Variants of an antibody Fv against the toxin RelE

The target was the addiction module toxin RelE: MTPRTQEKLRYAVAILETVQPIPTKFVKKLTNTDFYELRVSVDNEVRVILFAADNENINLASSVVLLNGFVKKSTKDYDKEITKAINILRRLL

The starting binder was an antibody Fv: VH: QVQLVQSGAEVKKPGASVKVSCKASGYTFTKSSLHWVRQAPGQGLEWMGRIYIRLGLAKYAPRLQDRVTMTRDTSTSTVYMELSSLRSEDTAVYYCARIYTKEEKDYWGQGTTVTVSS VL: DVVMTQSPLSLPVTLGQPASISCKSSQSLLGPGRSTRLHWFQQRPGQSPRRLIYKVSDRSSGVPDRFSGSGSGTDFTLKISRVEAEDVGVYYCMQQYPFTATFGQGTRLEIK

Predicted starting complex, target first:
Amino acid sequence: MTPRTQEKLRYAVAILETVQPIPTKFVKKLTNTDFYELRVSVDNEVRVILFAADNENINLASSVVLLNGFVKKSTKDYDKEITKAINILRRLL
Amino acid sequence: QVQLVQSGAEVKKPGASVKVSCKASGYTFTKSSLHWVRQAPGQGLEWMGRIYIRLGLAKYAPRLQDRVTMTRDTSTSTVYMELSSLRSEDTAVYYCARIYTKEEKDYWGQGTTVTVSS
Amino acid sequence: DVVMTQSPLSLPVTLGQPASISCKSSQSLLGPGRSTRLHWFQQRPGQSPRRLIYKVSDRSSGVPDRFSGSGSGTDFTLKISRVEAEDVGVYYCMQQYPFTATFGQGTRLEIK
């Protein structure tokens, strides 16, 4: 991961941890799933799948788990990445 | 408004299994999780696990993970807790509960007494 | 596993006097930017538990302001400024890690 991408990710995580309501620029609900995406745009459209562990509404949750990261190339990427996120979560549980 | 109604008391022999139900109403069932907590007579509260309803996935307390299973039926808005290989130490009141961080009020079922005796 | 240790386990108190209950965790509960997930529950005789305090210090709906919570890291305290007869019961702290939760062993509050 490049230093620029690392810096942008740290900033996005800091927003996730401190700002309420969380701006949709940074976090968006993935419709018809239990997940959110953390949006990190540097050279590529980097996404991190999030799970709000203690409240399904991320703006009310105190625990947010970062599952998988990927570079978004098309909307079809989400089906595969959501499946990966479920499998990661199953192993964490 | 939010209500958790549990199944009735159970008497079981050692080695059997018990399945306690918890029917939820007054909120969107699939967008939630529920906890199970038990309390042996004269003892404190013991967290048993938590089920995430839409996913049907659960986390169990390590002491119980080999014997407890939590499931749900979204069509009836009901969560189940099944405990197998029962021992006398499993005699307790079993509660389901909705405990969300930052919500101003939690909700608990009325409790289900499970008695394990020979 | 996070172990939650309460003291005292038994707390006789004179009506109108303050009470203080300690809860210590085996690991720091400090969270980055978001609130520490340490909660206090009350169980009156014969009743289901109810939450009094969430996130260390926030009172749940309907909880009198004589109840207050404080602490950080590993050390947390529930205080009752003036104990009343209806405060009789057992008090539990609970920590909530992302997927798990752990209760303390409980503190029985009695009027002496």

At the site, heavy Y52 and light F99 rested on a hydrophobic patch around target F51 and L93, and heavy R54 formed a salt bridge with target D34. CDR-H3 and CDR-L1 met a mostly polar stretch from target D54 to S63. Numbering runs sequentially along each chain, and binder residues are labelled heavy or light. All structures and binding outcomes here were computed, not measured.

The predicted affinity conferred by heavy K31->R + heavy L55->R trailed that of the parent sequence, meaning the best design so far. In CDR-H2, arginine 55 gained a salt bridge to target D34 but gave up leucine's contact with F51. In CDR-H1, arginine 31 left target E56 and approached K29. Charge repulsion and lost hydrophobic packing may have outweighed the new pairing.

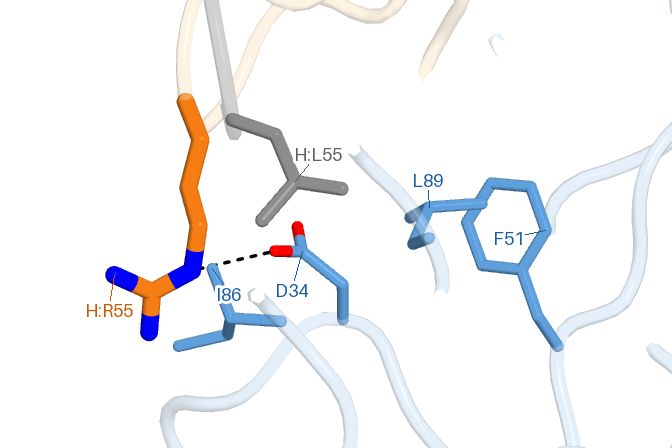
Heavy L55->R is shown with the old side chain gray, the new one orange, and target D34, F51, I86 and L89 blue. In every panel, a dashed line is a polar contact in that particular model; a bond that most other predictions lack is treated as absent in the text.

Following heavy L57->W + heavy K102->N, the target was predicted to be bound far worse than by the parent sequence. The leucine had lain against target R90 and L93, and the lysine against L60. No reliable complex emerged, so crowding by the tryptophan was only a guess.

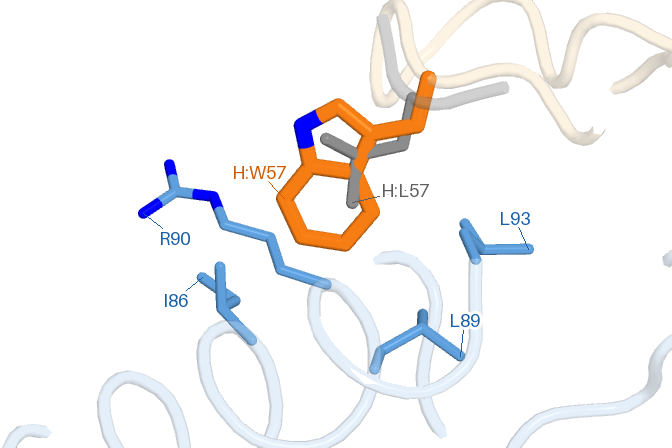
Heavy L57->W is shown near target I86, L89, R90 and L93.

Heavy K31->S + light P32->R was expected to raise affinity. In CDR-L1, proline had only grazed target E17. Arginine hydrogen-bonded to the backbone of target L16, I58 and A61, packed against E17, S62 and V64, and made a main-chain bond with S62. Its several hydrogen-bond donors suit backbone carbonyls, which probably mattered, although the serine, now barely reaching target E56, was not tested separately. This variant became the parent sequence.

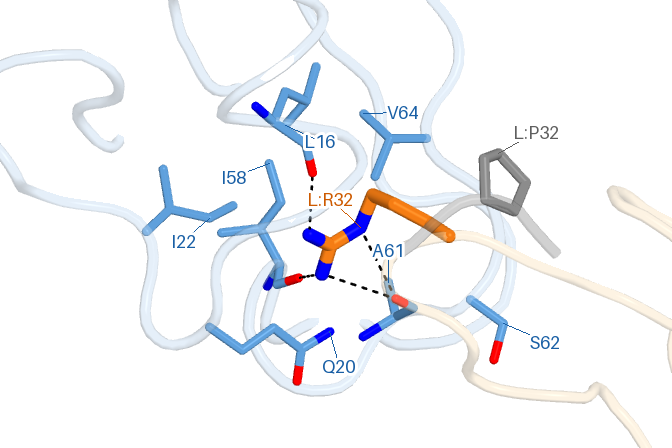
Light P32->R is shown among target L16, I58, A61, S62 and V64.

Heavy S33->A + heavy Y100->L yielded a binder modelled to grip the target less firmly. Both new residues packed against target D54, where the old ones had made little or no contact. However, the binder shifted, and light R32 lost its bonds to target L16 and I58, apparently a poor exchange.

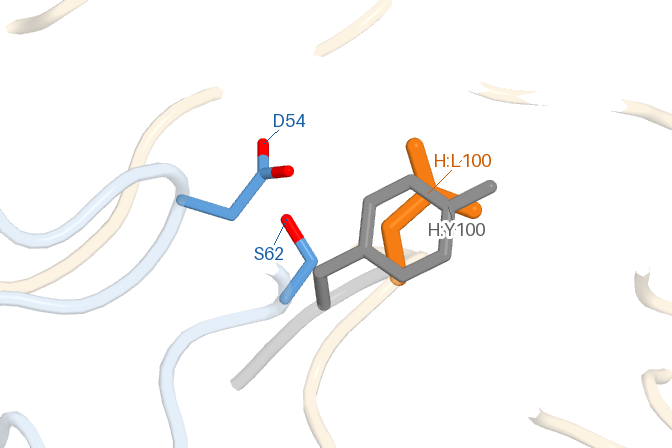
Heavy Y100->L is shown with target D54 and S62.

On this prediction, heavy S33->K + heavy R54->H + heavy K59->W made binding much weaker. The serine had no steady partner, but the arginine had paired with target D34 and the lysine had bonded to the backbone of L93. The variant could not be placed reliably. A shorter, mostly neutral histidine would plausibly forfeit the salt bridge.

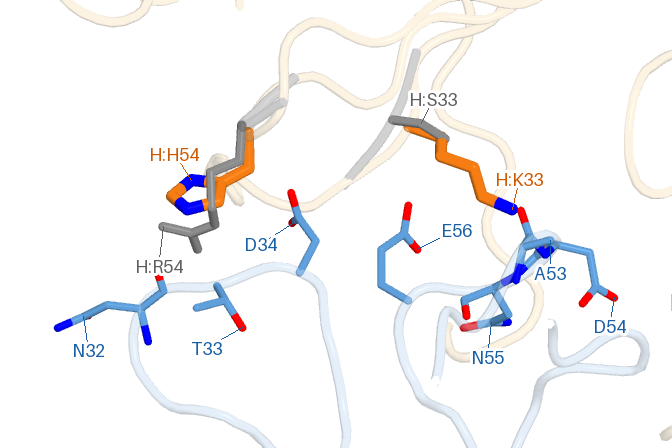
Heavy R54->H + heavy S33->K is shown on the parent's pose, near target T33, D34, D54 and E56.

Heavy A58->L + light Q96->H was likely a setback for predicted binding. In CDR-L3, histidine hydrogen-bonded to target D54 and S62, where glutamine had simply leaned on D54. Heavy position 58 still only brushed target L93. Meanwhile heavy Y52 lost target L93 and heavy L55 lost target F51, so hydrophobic packing may have been worth more than the added bonds.

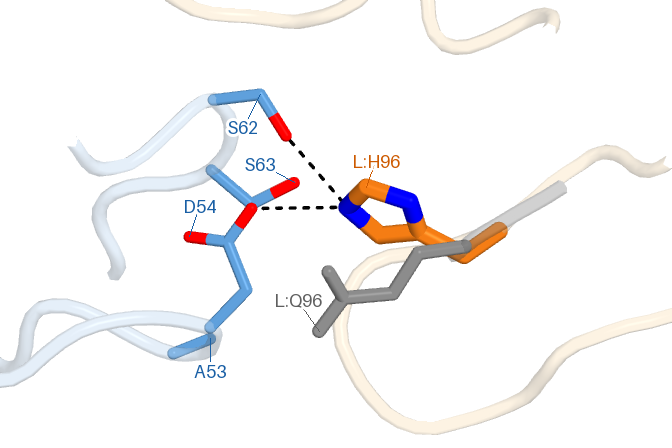
Light Q96->H is shown with target A53, D54, S62 and S63.

The computed affinity conferred by heavy Y52->L + light R32->L fell far below that of the parent sequence. There was no trustworthy structure to inspect. Both original residues had combined packing with hydrogen bonds to the target backbone, and a leucine side chain can offer only packing, which suggested a cause.

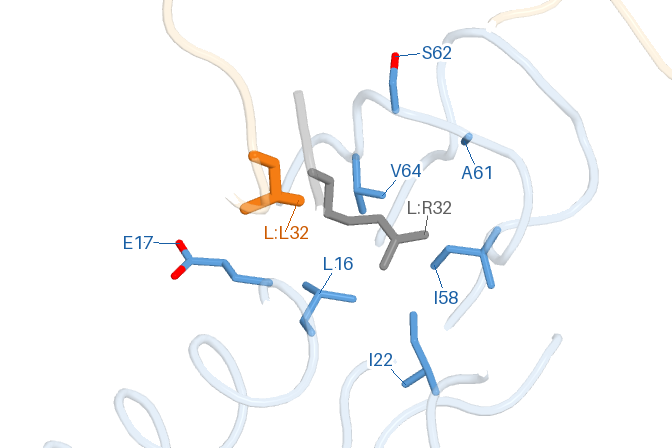
Light R32->L is shown among target L16, E17, I58, A61 and S62.

Following heavy K102->W + light S35->N, the target was predicted to be bound better. In CDR-H3, lysine had barely reached target N57 and L60, whereas tryptophan spread across Q20, L60, A61 and S62. Heavy Y100 and heavy T101 also gained hydrogen bonds to target E56 and D54, respectively. The asparagine gave up serine's contact with target S62, so the broad ring seemed the likelier contributor. Both mutations were carried forward.

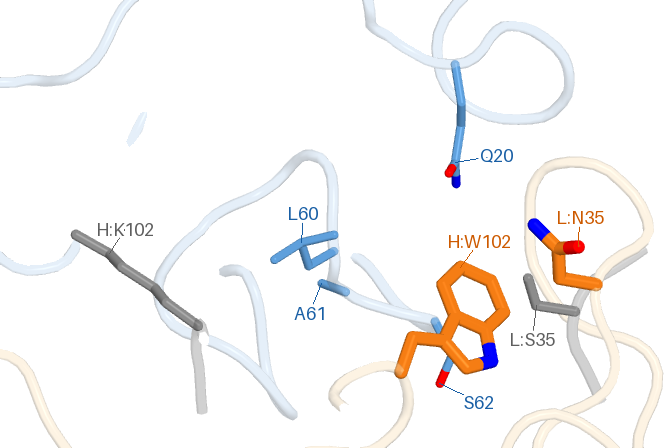
Heavy K102->W + light S35->N is shown with target Q20, L60, A61 and S62.

Heavy Y100->R + heavy W102->K + light R32->P was expected to lower affinity sharply. Arginine lost tyrosine's bond to target E56, lysine kept only L60 of tryptophan's partners, and proline replaced a network of backbone bonds with packing on E17. Any of these losses could have contributed.

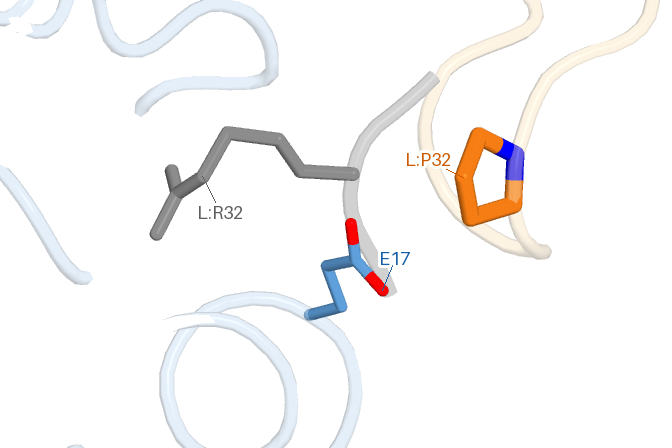
Light R32->P is shown beside target E17.

Heavy W102->K + heavy E104->R yielded a binder modelled to grip far less firmly. Lysine still lay along target L60, A61 and S62 but lost Q20, and neither residue at heavy 104 had a steady partner. Light R32 traded its bonds to the backbone of target L16, I58 and A61 for a salt bridge with E17, an indirect change that may explain the drop.

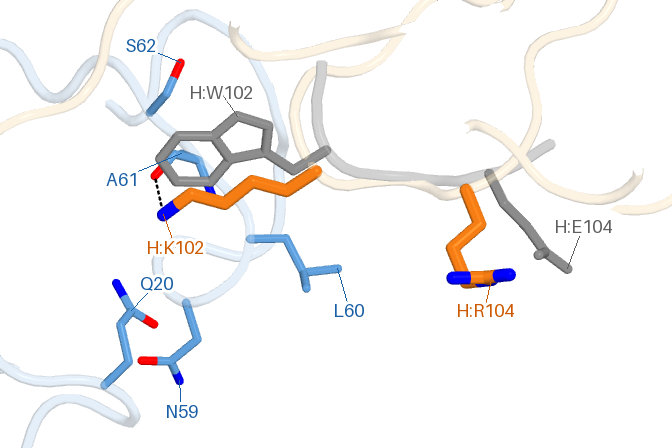
Heavy W102->K + heavy E104->R is shown near target Q20, L60, A61 and S62.

On this prediction, heavy Y52->V + heavy W102->F + light Y97->N made binding much weaker. Valine hardly reached target F51 and lost tyrosine's bond to the A53 backbone. Phenylalanine kept tryptophan's contacts except target Q20, and asparagine let go of S63. Shrinking these aromatic side chains probably left the surface poorly filled.

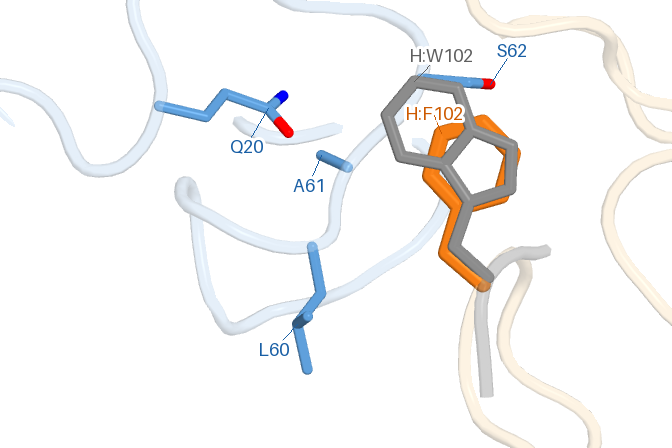
Heavy W102->F is shown with target Q20, L60, A61 and S62.

Heavy L55->N + light R32->Y was likely a large setback for predicted binding. Asparagine hydrogen-bonded to target D34 but lost I86, exchanging hydrophobic for polar contact as arginine had done there. Tyrosine rested on target E17 and reproduced none of the backbone bonds of light R32.

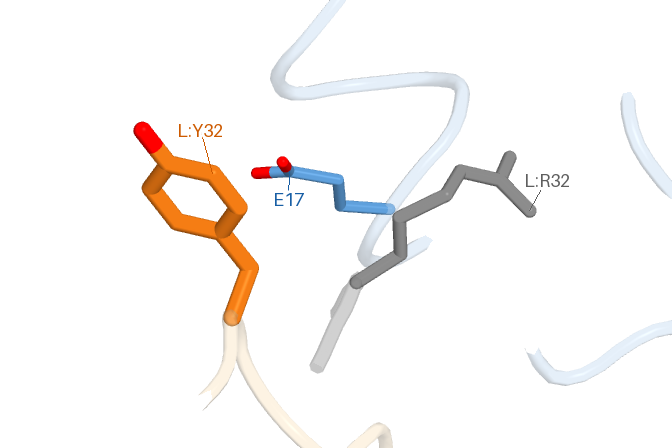
Light R32->Y is shown beside target E17.

The predicted affinity conferred by heavy Y52->M + light G31->F lagged far behind that of the parent sequence. No dependable complex was available to explain why. Methionine removed the ring that had lain on target F51, A53 and L93, while replacing a glycine near target S62 might have strained CDR-L1.

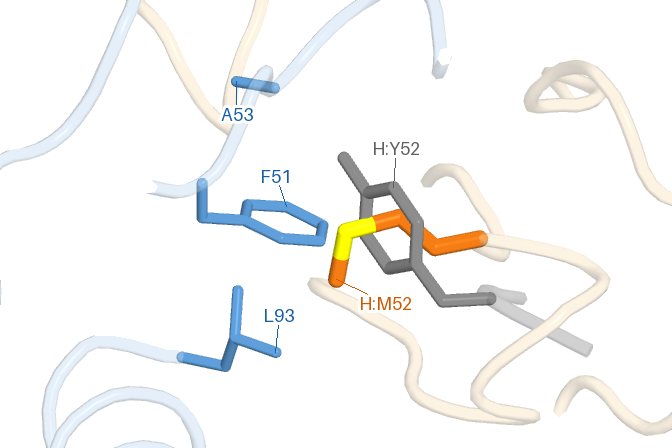
Heavy Y52->M is shown with target F51, A53 and L93.

Following heavy W102->K + heavy E104->R + light A101->L, the target was predicted to be bound better than by the parent sequence. Lysine left tryptophan's patch for target E56, arginine reached L60, and heavy Y100 exchanged E56 for hydrogen bonds with target N55 and L60. The same heavy pair alone had fared far worse, so light A101->L made the difference in this setting. Neither alanine nor leucine there touched the target steadily, which suggested an indirect effect, perhaps on how CDR-H3 sat. All three mutations were kept.

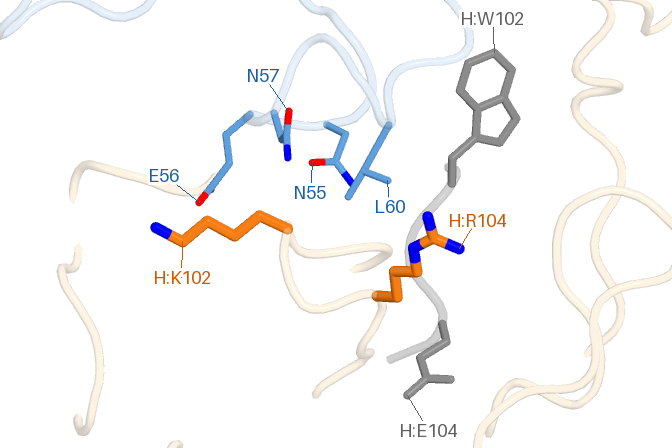
Heavy W102->K + heavy E104->R is shown near target N55, E56, N57 and L60.

Heavy L57->V + heavy Y100->R was expected to lower affinity greatly. Valine preserved the contacts with target R90 and L93. Arginine formed a salt bridge with target E56 but abandoned N55 and L60, while heavy K102 and heavy R104 lost their partners. The new charge pair apparently could not repay the disruption of CDR-H3.

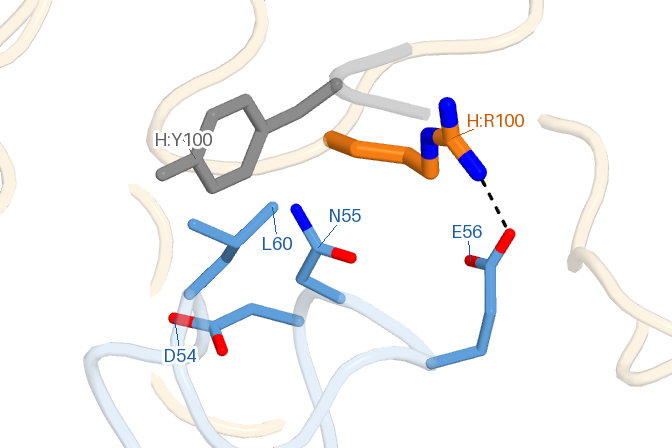
Heavy Y100->R is shown with target D54, N55, E56 and L60.

Heavy Y100->T + light R32->F yielded a binder modelled to hold the target far less firmly. Threonine only skimmed target D54, N55 and E56, losing tyrosine's hold on L60. Phenylalanine packed widely, including against target L16, I22 and V64, but lacked arginine's bonds to L16, I58 and A61. Filling that space seemed insufficient, though either mutation could have been costly.

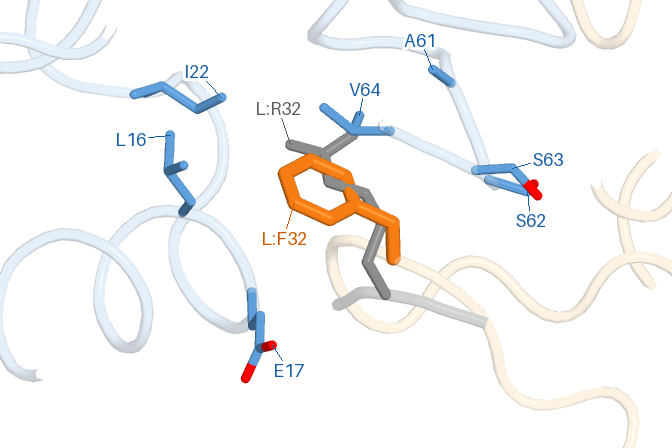
Light R32->F is shown among target L16, E17, I22, S62 and V64.

On this prediction, heavy T101->V + light R32->P made binding much weaker. Valine packed against target D54 and S62 but lost the main-chain bond to N55, and heavy Y100 lost its bonds too. Proline again only grazed target E17, probably leaving CDR-L1 poorly anchored.

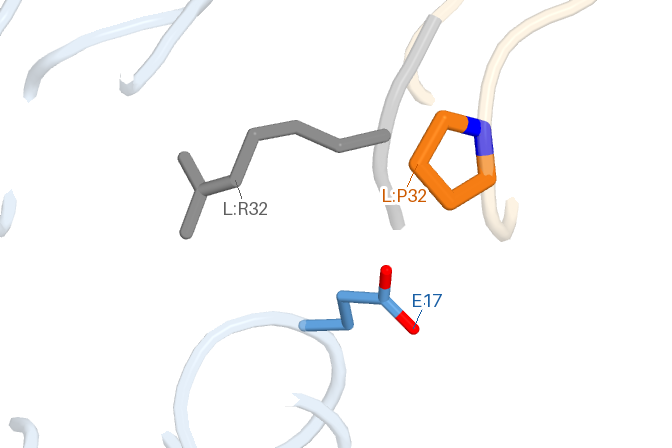
Light R32->P is shown next to target E17.

The best design overall, predicted to bind far better than the start, carried heavy K31->S + heavy E104->R + light P32->R + light S35->N + light A101->L, with heavy 102 back at lysine: VH: QVQLVQSGAEVKKPGASVKVSCKASGYTFTSSSLHWVRQAPGQGLEWMGRIYIRLGLAKYAPRLQDRVTMTRDTSTSTVYMELSSLRSEDTAVYYCARIYTKERKDYWGQGTTVTVSS VL: DVVMTQSPLSLPVTLGQPASISCKSSQSLLGRGRNTRLHWFQQRPGQSPRRLIYKVSDRSSGVPDRFSGSGSGTDFTLKISRVEAEDVGVYYCMQQYPFTLTFGQGTRLEIK

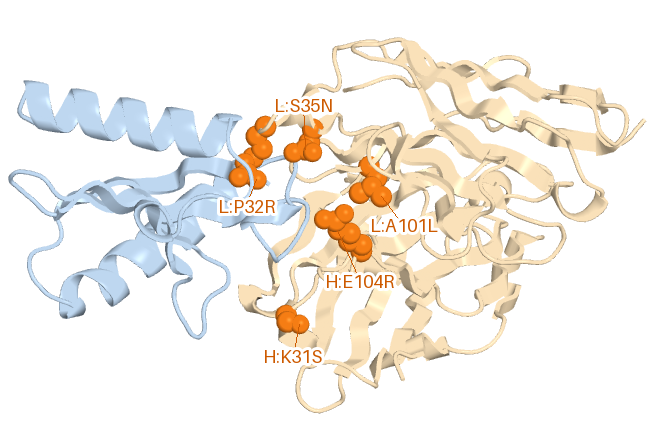
The final complex is shown with the target pale blue, the binder pale orange, and side chains that differ from the start as orange spheres.

Since mutations always came in groups, the lessons for single positions remain inferences. The predictions favored arginine at light 32, bonding to the backbone of target L16, I58 and A61, and tyrosines at heavy 52 and heavy 100, each combining packing with hydrogen bonds. They favored leucines at heavy 55 and heavy 57 on the patch around target F51, I86 and L93, beside light F99, which was never varied, and arginine at heavy 54 opposite target D34. Near target L60, they favored tryptophan at heavy 102 or, better, heavy K102 and heavy R104 together with light L101. They argued against that charged pair without the leucine, against shrinking the tyrosines, and against gaining a polar contact at the expense of hydrophobic packing or bonds to the target's backbone.